Mutating a minibinder against a grass BTB domain protein

The surface this minibinder covered had two parts: an exposed strand edge surrounded by arginines, and a helical patch with phenylalanine and methionine side chains on display. Both belonged to a BTB domain-containing protein from the PACMAD clade of grasses.

Target sequence: MSSSLACAGGGDGGGGGSASTTVTATGWHVLKVEDYSQLKGIGVARRIKSNPFIVGGRSWCVTFFPDGSSEETVDWVCIGLRLERRRRHHDDDDGIAVARAKYSFLDQVGEPVPSSTVGGTSVRVFSRPGQSWVHPEFIRREDMESSHVRDDKFCIRCDVTVIERNCCQVPATVPPSDLRRHLGDLLAAGAGADVVFEVAGETLAAHKAVLAARSPVFKAEFFGALLKENAATATHVRIHGMEPRVFRAMLHFIYTDSLPEIGPDERMAMAQHLLVAADRYDMERLKSMCEFVLCMHVSEDVAVSTLVLAEQHGCHQLKEACFKILGSSGKYKELLLGDDLEHLASSSPSLLGELCARLGLDEL

Starting binder, 79 residues: SDARYVSDGDIELEIIPLSPDELDPDDLDYMGDDNPDGQLYRVHILRKNDDGEFVREPEPVNNATMNETFDLFQSLLAQ

Predicted structure:
């Protein structure tokens, strides 16, 4: 029986120090491509995957893009590494993985070719199975075809180094975290609820301790040091100025730290309303997530109204996204000729001035 | 271009929505559980150089969800 050297636990007992040892696991896989001519031309962003292989207790695939990973890389062959889901095993193996990868073409004697090697320097986080990191400029296709393809075949070696967070060999019997699911179930079931919100005629049950843990505003309202006795014992709270679906989405975030599914047609409106709700209840992460969603989906049609919202709520990144959308379109003059310009001038004159200065619209 | 940009300090993300033609069928099956906007992205990391210009790192992450893209941004800012 070899003794396994357990990782020292973190210093959880007071003012002492602690240490831990990182554990790395290294492995490699060879992607052998036969009949390359049949793979060429499968399309931009199309890939083939190697057989899965195990390194560091995790399953991986090499990905190969013969026609480029995007329109800007159509002249390139791209290579990458994908974290795979382990074949029917405990779900605890499906979490975050940390690894680096090196990719080399192999010569006719099976040795890596240094001039056709990428990677090996950066450690990357793979947040879930299915996520990949790619090198979109691995080799120009013409160069690969002239230097490495022989008899319609070639080989690529991928060396993977996985950095394990635990330095102890512990059996993988610990289930993955179920906290989000359990708290989501608690909200849905309402068991043990000690407050009921009335929102535009609908009622929603909740748990004061959970609300207070997630919102400084709810913490002050239910457990504040200067709290009146009636507020501390309140079991019914009327909410004004918010639609029930928005309040329900906010509760979902409070319990699960995630946004509920939102259809494409509702995405912008829900993110706007949740941003306002996040301000109201002082939830900085929710506000930042809503700002991020708006940045990713704002269109020319709503850029001006979104810009006004961003100014009202101090959303700097969203303001910049709106300016970029407005400045990148040849149609910005057309969008600003109608009621949008008059609305902006009346509601936020300083913002109109900023828009004109940033976009070079002196000719309007 | 459909690219979106979010920046703070010396870090910028270039966030490119992936079209259905760019998605692997295996990724579509996996996505069905908890992807609030139903969209996957390719995300390039840009860092400001000594001249104050953002320069794209060579390695994007592919198949990132909106939440994963947000978490990546936050982790880069914390470095």
């Amino acid at each position: 029986m070899s003794s396994s050297l357990a990782c020292a636990g973190g210093g959880d007992g007071g003012g002492g120090g602690s240490a831990s040892t990182t554990v790395t696991a290294t492995g490699w896989h060879v992607l052998k491509v036969e009949d390359y001519s049949q793979l060429k031309g499968i399309g931009v962003a199309r890939r083939i995957k190697s057989n899965p292989f195990i390194v560091g207790g995790r399953s991986w695939c090499v990905t190969f893009f013969p026609d480029g990973s995007s329109e800007e890389t159509v002249d390139w062959v791209c290579i990458g590494l994908r974290l795979e889901r382990r074949r029917r095993h405990h779900d605890d193996d499906d979490g975050i993985a940390v690894a680096r990868a090196k990719y080399s073409f192999l010569d006719q004697v099976g040795e890596p070719v240094p001039s056709s090697t990428v990677g090996g320097t950066s450690v990357r986080v793979f947040s879930r199975p299915g996520q990949s990191w790619v090198h979109p400029e691995f080799i120009r296709r013409e160069d690969m075809e002239s230097s490495h393809v022989r008899d319609d075949k070639f080989c690529i070696r991928c060396d993977v180094t996985v950095i394990e967070r635990n330095c102890c060999q512990v059996p993988a019997t610990v289930p993955p975290s179920d906290l989000r699911r359990h708290l989501g179930d608690l909200l849905a079931a309402g068991a043990g609820a000690d407050v009921v919100f009335e929102v535009a005629g609908e009622t929603l049950a909740a748990h004061k301790a959970v609300l207070a843990a997630r919102s400084p505003v709810f913490k002050a309202e239910f457990f504040g040091a200067l709290l009146k006795e009636n507020a501390a014992t309140a079991t019914h709270v009327r909410i004004h100025g918010m639609e029930p679906r928005v309040f329900r989405a906010m509760l979902h975030f409070i319990y699960t730290d995630s946004l509920p599914e939102i259809g494409p047609d509702e995405r912008m409106a829900m993110a706007q309303h949740l941003l306002v709700a996040a301000d109201r209840y002082d939830m900085e992460r929710l506000k930042s997530m809503c700002e991020f969603v708006l940045c990713m989906h704002v269109s020319e049609d709503v850029a001006v109204s979104t810009l006004v919202l961003a100014e009202q709520h101090g959303c700097h990144q969203l303001k910049e996204a709106c300016f970029k959308i407005l400045g990148s379109s040849g149609k910005y003059k057309e969008l600003l000729l109608g009621d949008d310009l008059e609305h902006l001038a009346s509601s936020s004159p300083s913002l109109l001035g900023e828009l004109c200065a940033r976009l070079g619209l002196d000719e309007l | 271009s459909d690219a979106r940009y979010v920046s703070d300090g010396d870090i910028e993300l270039e966030i490119i929505p992936l079209s259905p033609d760019e998605l692997d069928p295996d990724d579509l099956d996996y996505m069905g559980d908890d992807n609030p906007d139903g969209q996957l992205y390719r995300v390039h990391i840009l860092r400001k150089n000594d001249d104050g210009e953002f320069v794209r790192e060579p390695e994007p992450v592919n198949n990132a969800t909106m939440n994963e893209t947000f978490d990546l941004f936050q982790s880069l800012l914390a470095q």

All the structures and binding effects described here were computed, and none was measured.

In the starting model, the binder's fifth strand paired with the target's strand at S132 and V134, while its first two strands and second helix gathered around target F292 and M296. A script chose the mutations, and each variant was built on the running best and compared with it.

Variant 1. I15L+D24S+E68D was disfavored by the calculation. Binder I15 had rested against target F292 and M296, D24 had only grazed R47, and E68, in the second helix, had formed a salt bridge with R128 and a hydrogen bond with Q131. A shorter aspartate may have struggled to reach those partners, but the variant could not be placed reliably on the target, so the cause stayed open.

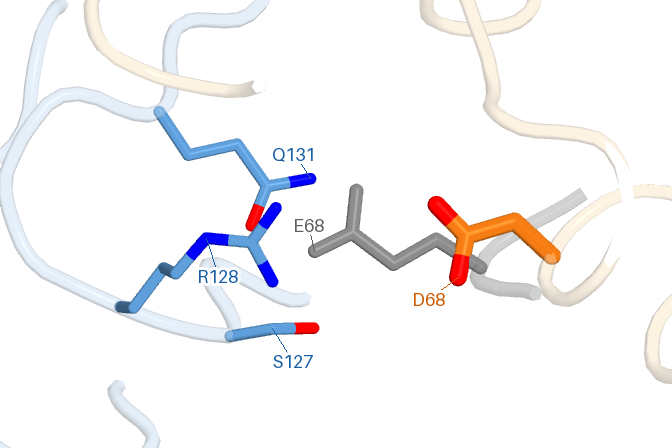
Binder mutation E68D beside target S127, R128 and Q131, with the old side chain in gray, the new one in orange and target residues in blue. In every panel, a dashed line is a polar contact in that particular model; the text goes by what most predictions agree on, which may be fewer bonds.

Variant 2. D37L+L40W+E59F was predicted to diminish binding. All three sat in binder loops: D37 had hydrogen-bonded to target R267 and H297, L40 had brushed R128, and E59 had paired with R124 while lying against W133 and H135. Replacing two acids with hydrophobic residues plausibly suited this basic surface poorly, though no trustworthy complex emerged to show it.

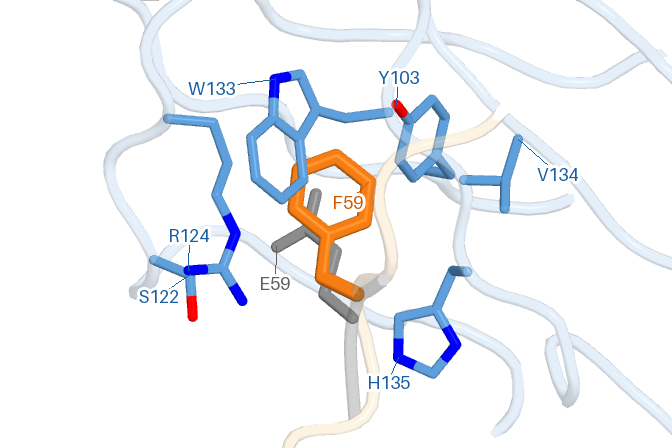
Binder E59F near target R124, W133 and H135.

Variant 3. D26E+T69W was expected to reduce affinity. Binder D26, in the first helix, had been at the fringe of target R82, and T69, in the second, had touched F292. Tryptophan may have been too bulky for that spot, but the modelled placement was uncertain and the two mutations could not be judged separately.

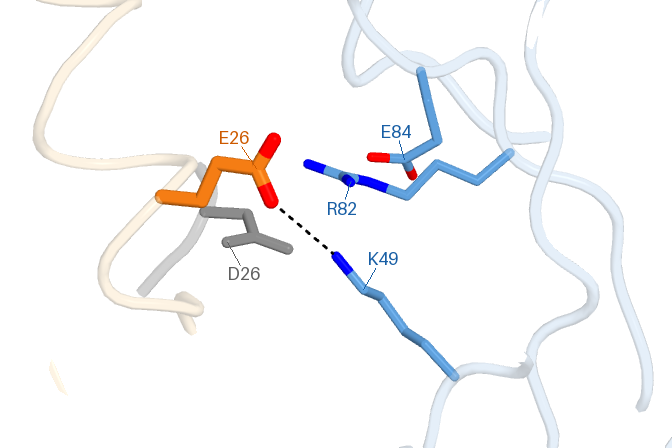
Binder D26E with target K49, R82 and E84.

Variant 4. The calculation disfavored D24A+D27N. The pair removed two negative charges from the binder, one near target R47 and the other, in the first helix, bridged to R82. Weaker attraction to these arginines was a reasonable guess, although the variant had no dependable binding geometry.

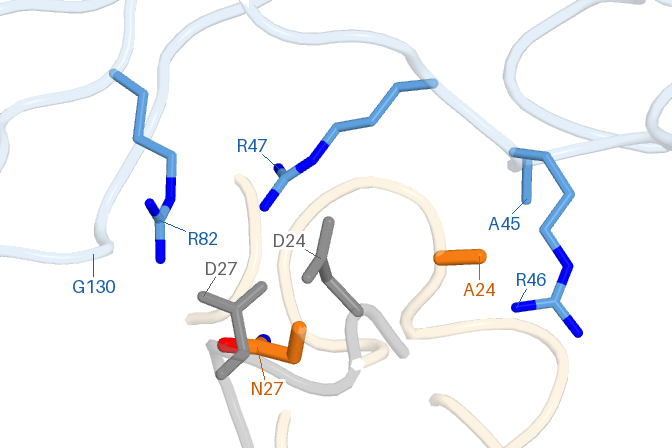
Binder D27N and D24A near target R47 and R82, with the variant laid onto the earlier design's pose.

Variant 5. R4L+Y30E+P60W was predicted to be roughly neutral. Leucine in the binder's first strand kept contact with target M296 but gave up the arginine's hydrogen bonds to the backbone of C295 and V298. E30 traded the tyrosine's contacts with R85, R128 and P129 for a salt bridge to R82, at the price of sitting near the like-charged E84. W60 preserved the strand pairing with V134 and also reached S69. Gains and losses may have cancelled, and the starting design remained the running best.

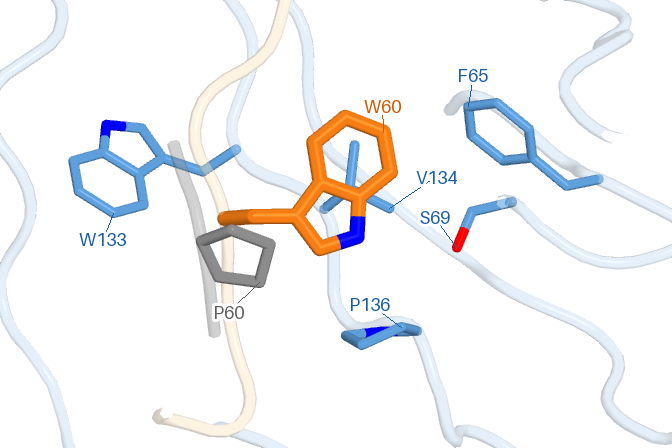
Binder P60W among target S69, V134 and P136.

Variant 6. R42K+E59D+F70I was predicted to be deleterious. Binder R42 had made only slight contact with target S69 and S70, whereas E59 had held R124 and F70, in the second helix, had lain across R285, S288, M289 and F292. Shrinking the last two side chains could have loosened both parts of the interface, but the model gave no credible arrangement to inspect.

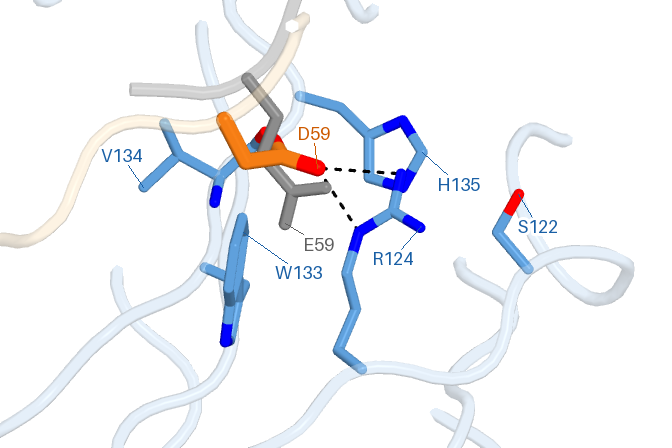
Binder E59D near target R124, W133 and H135.

Variant 7. E59L+F70I was also expected to reduce affinity, again without a reliable placement. Leucine could not form the salt bridge to target R124, and isoleucine offered the helical patch less surface than phenylalanine. Binder E59 had now been replaced in three disfavored variants, which hinted that both its charge and its length mattered, though it was never changed alone.

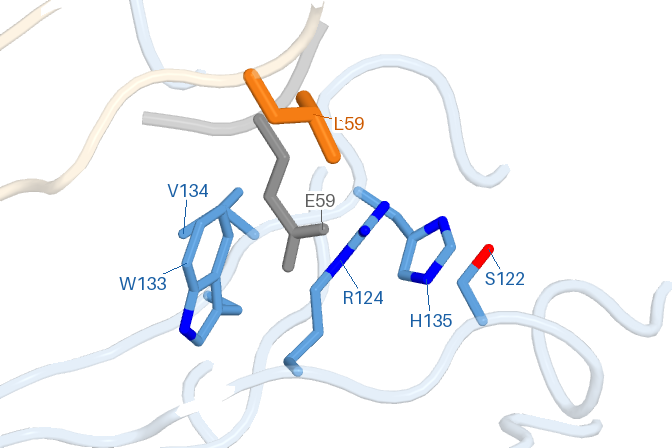
Binder E59L alongside target R124, W133 and H135.

Variant 8. For E12R+D26P, the prediction was diminished binding. The first mutation put a positive charge where the binder's second strand had formed a salt bridge with target K324, and the second put proline into a helix near R82. Repulsion or a distorted helix could have been responsible; the complex was too uncertain to say.

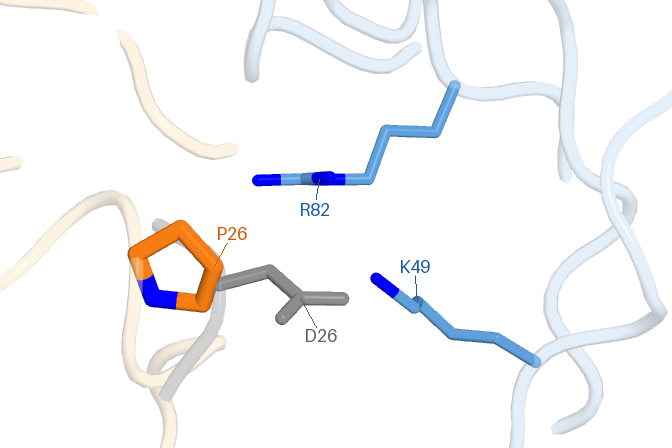
Binder D26P near target K49 and R82.

Variant 9. D26E+M66E was predicted to boost binding. The longer E26 formed salt bridges with target K49 and R82, despite the nearby E84. In the binder's second helix, M66 had touched target V293 and M296; glutamate kept the M296 contact and added a salt bridge to R267 and a hydrogen bond to H297, partners that binder D37 lost. Both glutamates seemed to benefit from reaching basic residues, and the return of D26E cast suspicion on T69W in variant 3. This became the running best.

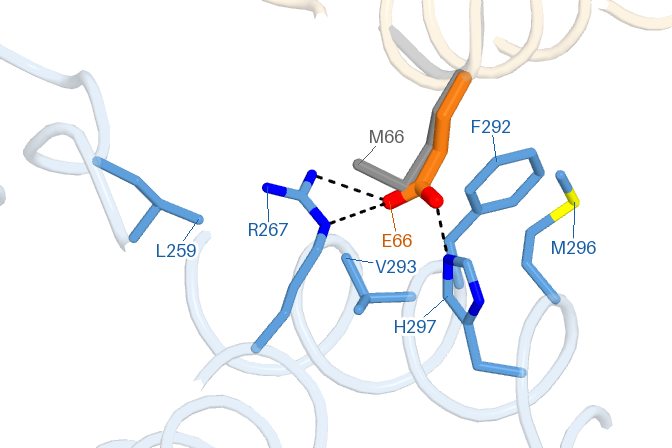
Binder M66E with target R267, V293, M296 and H297.

Variant 10. R56K+E66Y was disfavored by the calculation. Lysine in the binder's fourth strand lost the arginine's salt bridge to target E72. Y66 lay against F292, V293 and M296 but no longer bonded to R267 or H297, and binder E57 lost a salt bridge to R124. The extra hydrophobic contact apparently did not make up for these polar losses.

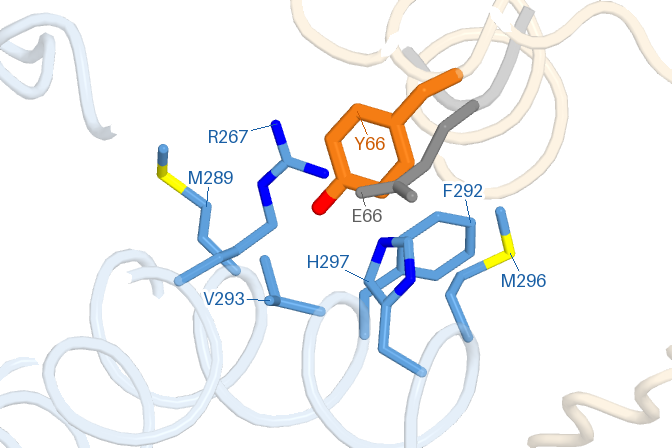
Binder E66Y amid target R267, F292, V293, M296 and H297.

Variant 11. V6I was expected to enhance affinity. Valine in the binder's first strand had touched target F292, and isoleucine extended that contact to C295 and M296. Nearby, binder R4 gained a hydrogen bond to the C295 backbone and D8 settled against Q317. The added methyl group probably filled the hydrophobic patch more snugly while keeping the branched shape that suits a strand. V6I was carried forward.

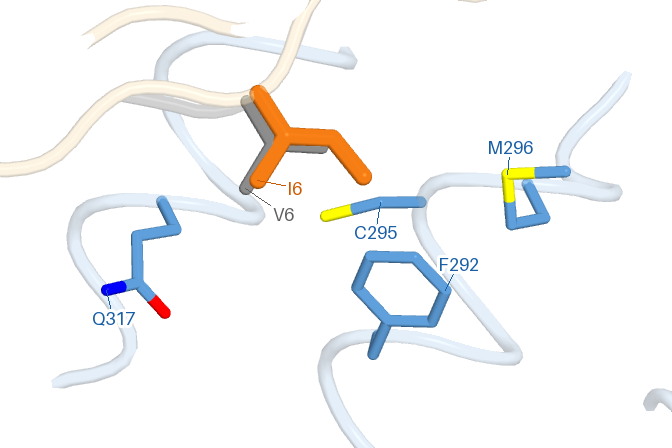
Binder V6I against target F292, C295 and M296.

Variant 12. Y41M was predicted to diminish binding sharply. The tyrosine, in the binder's third strand, had pressed against target M296, which methionine hardly reached. A new salt bridge between binder D71 and target R285 did not compensate. This lone mutation suggested that the rigid ring was important, either for covering M296 or for bracing the binder around it.

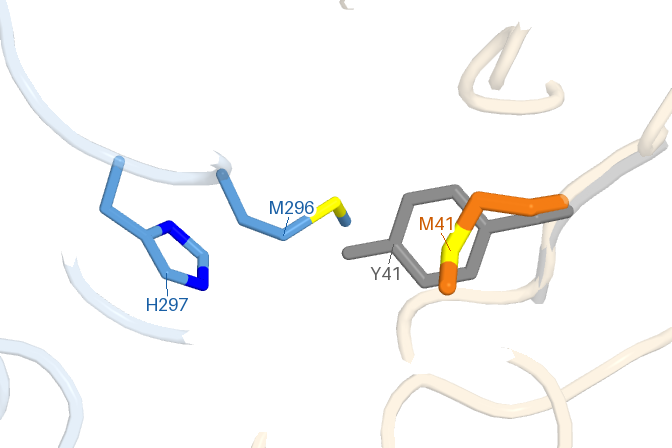
Binder Y41M next to target M296 and H297.

Variant 13. E22F+T69Y was predicted to be deleterious. In a binder loop, F22 added target R46 to the existing contact with A45. Y69, however, lost the threonine's contact with F292 and found no stable replacement, while binder R4 lost its hydrogen bonds to the C295 and M296 backbone. Together with variant 3, this suggested that position 69 did not accommodate large rings.

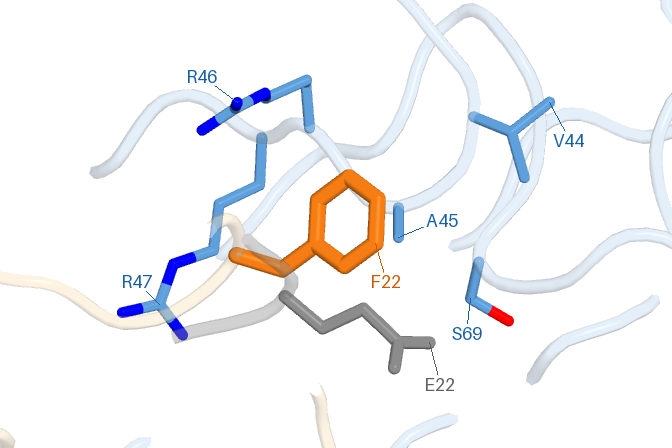
Binder E22F beside target A45, R46 and R47.

Variant 14. Y5V+D8K+P60F was strongly favored by the calculation. In the binder's first strand, V5 largely withdrew from target K324, and K8 stayed against Q317 without the aspartate's hydrogen bond. F60 kept the proline's contacts with V134 and P136 and extended to S69. Binder E59 gained a hydrogen bond to target H135, while E12 lost its bridge to K324. The phenyl ring may have helped, but tryptophan had made the same contacts in neutral variant 5, and the contacts did not fully explain so large a gain. All three mutations entered the running best.

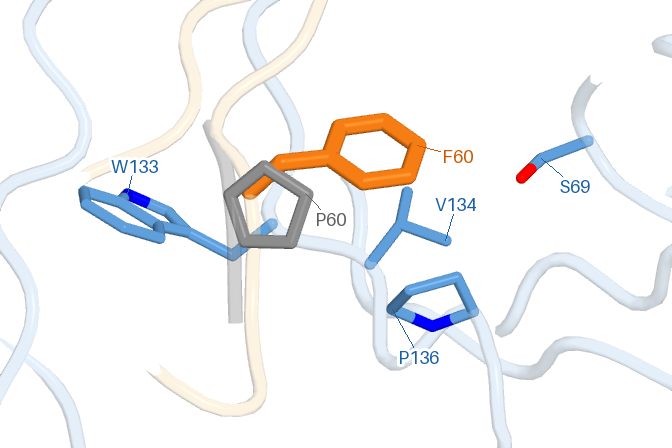
Binder P60F with target S69, V134 and P136.

Variant 15. R4V+E66S+F70R was expected to reduce affinity. Binder R4 had bonded to the target backbone at C295, M296 and V298, E66 had engaged R267 and H297, and F70 had covered S288, M289 and F292. None of the replacements kept a lasting contact, and binder I6 and I15 also came away from F292. Changing all three seemed to undo the hold on the helical patch.

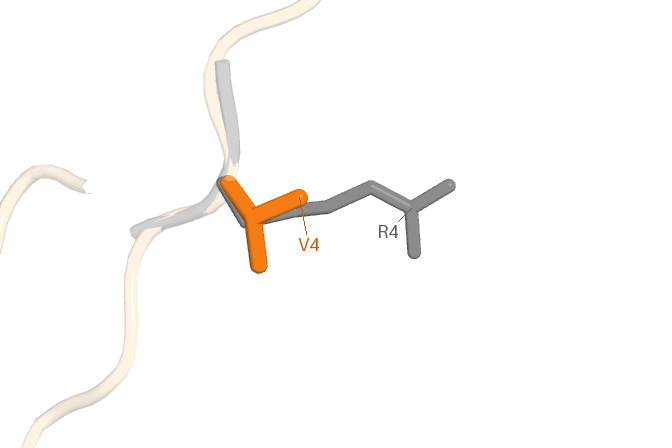
Binder R4V, with the old binder laid onto the new pose and no target residue close enough to be drawn.

Variant 16. N63E+A64S was predicted to be beneficial. In the binder's fifth strand, E63 retained the backbone hydrogen bond to target R128, gave up one to G130, and added salt bridges to R47 and R82 plus hydrogen bonds to S132. S64 hydrogen-bonded to Q131, which alanine had scarcely touched. An acid and a small hydroxyl appeared to suit this basic, polar region, and both were kept.

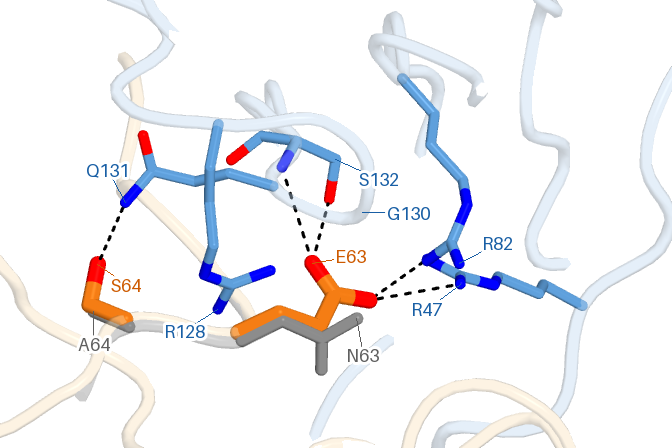
Binder N63E and A64S among target R47, R82, Q131 and S132.

Variant 16 was the best design overall. It carried Y5V+V6I+D8K+D26E+P60F+N63E+A64S+M66E, had a confidently modelled interface, and was predicted to bind far better than the starting design.

Final binder: SDARVISKGDIELEIIPLSPDELDPEDLDYMGDDNPDGQLYRVHILRKNDDGEFVREPEFVNESTENETFDLFQSLLAQ

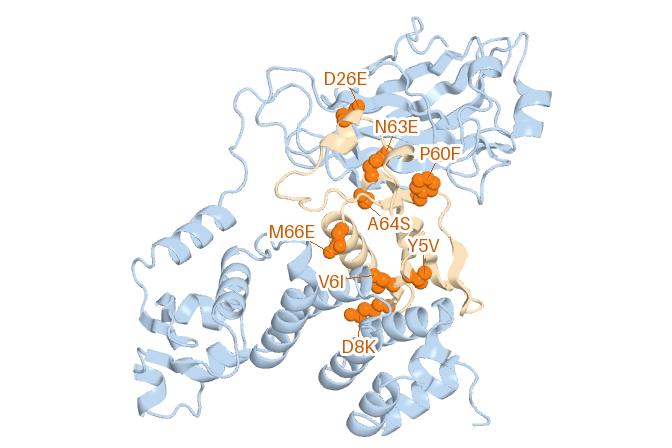
The final complex, with the target in pale blue, the binder in pale orange and the side chains that differ from the start as orange spheres.

On the target's helical patch, the predictions favored close hydrophobic cover of F292 and M296. Isoleucine at binder position 6 and tyrosine at 41 had the clearest support, since each was tested by a single mutation. I15, T69, F70 and F73 completed the cover, with R4 bonding to the adjoining target backbone and E66 reaching R267 and H297.

Along the target's strand edge, the favored designs kept backbone pairing through binder positions 60 and 62, with phenylalanine at 60 and serine at 64. Around it, they placed acids against basic target residues: binder D24, E26, D27 and E63 at the cluster of R47, K49 and R82, E59 at R124, and E68 at R128.

The predictions argued most firmly against replacing the binder's Y41 with methionine. More tentatively, because these mutations came in groups, they disfavored large rings at 69, isoleucine or arginine at 70, and shortening or neutralizing the glutamates at 59, 66 and 68.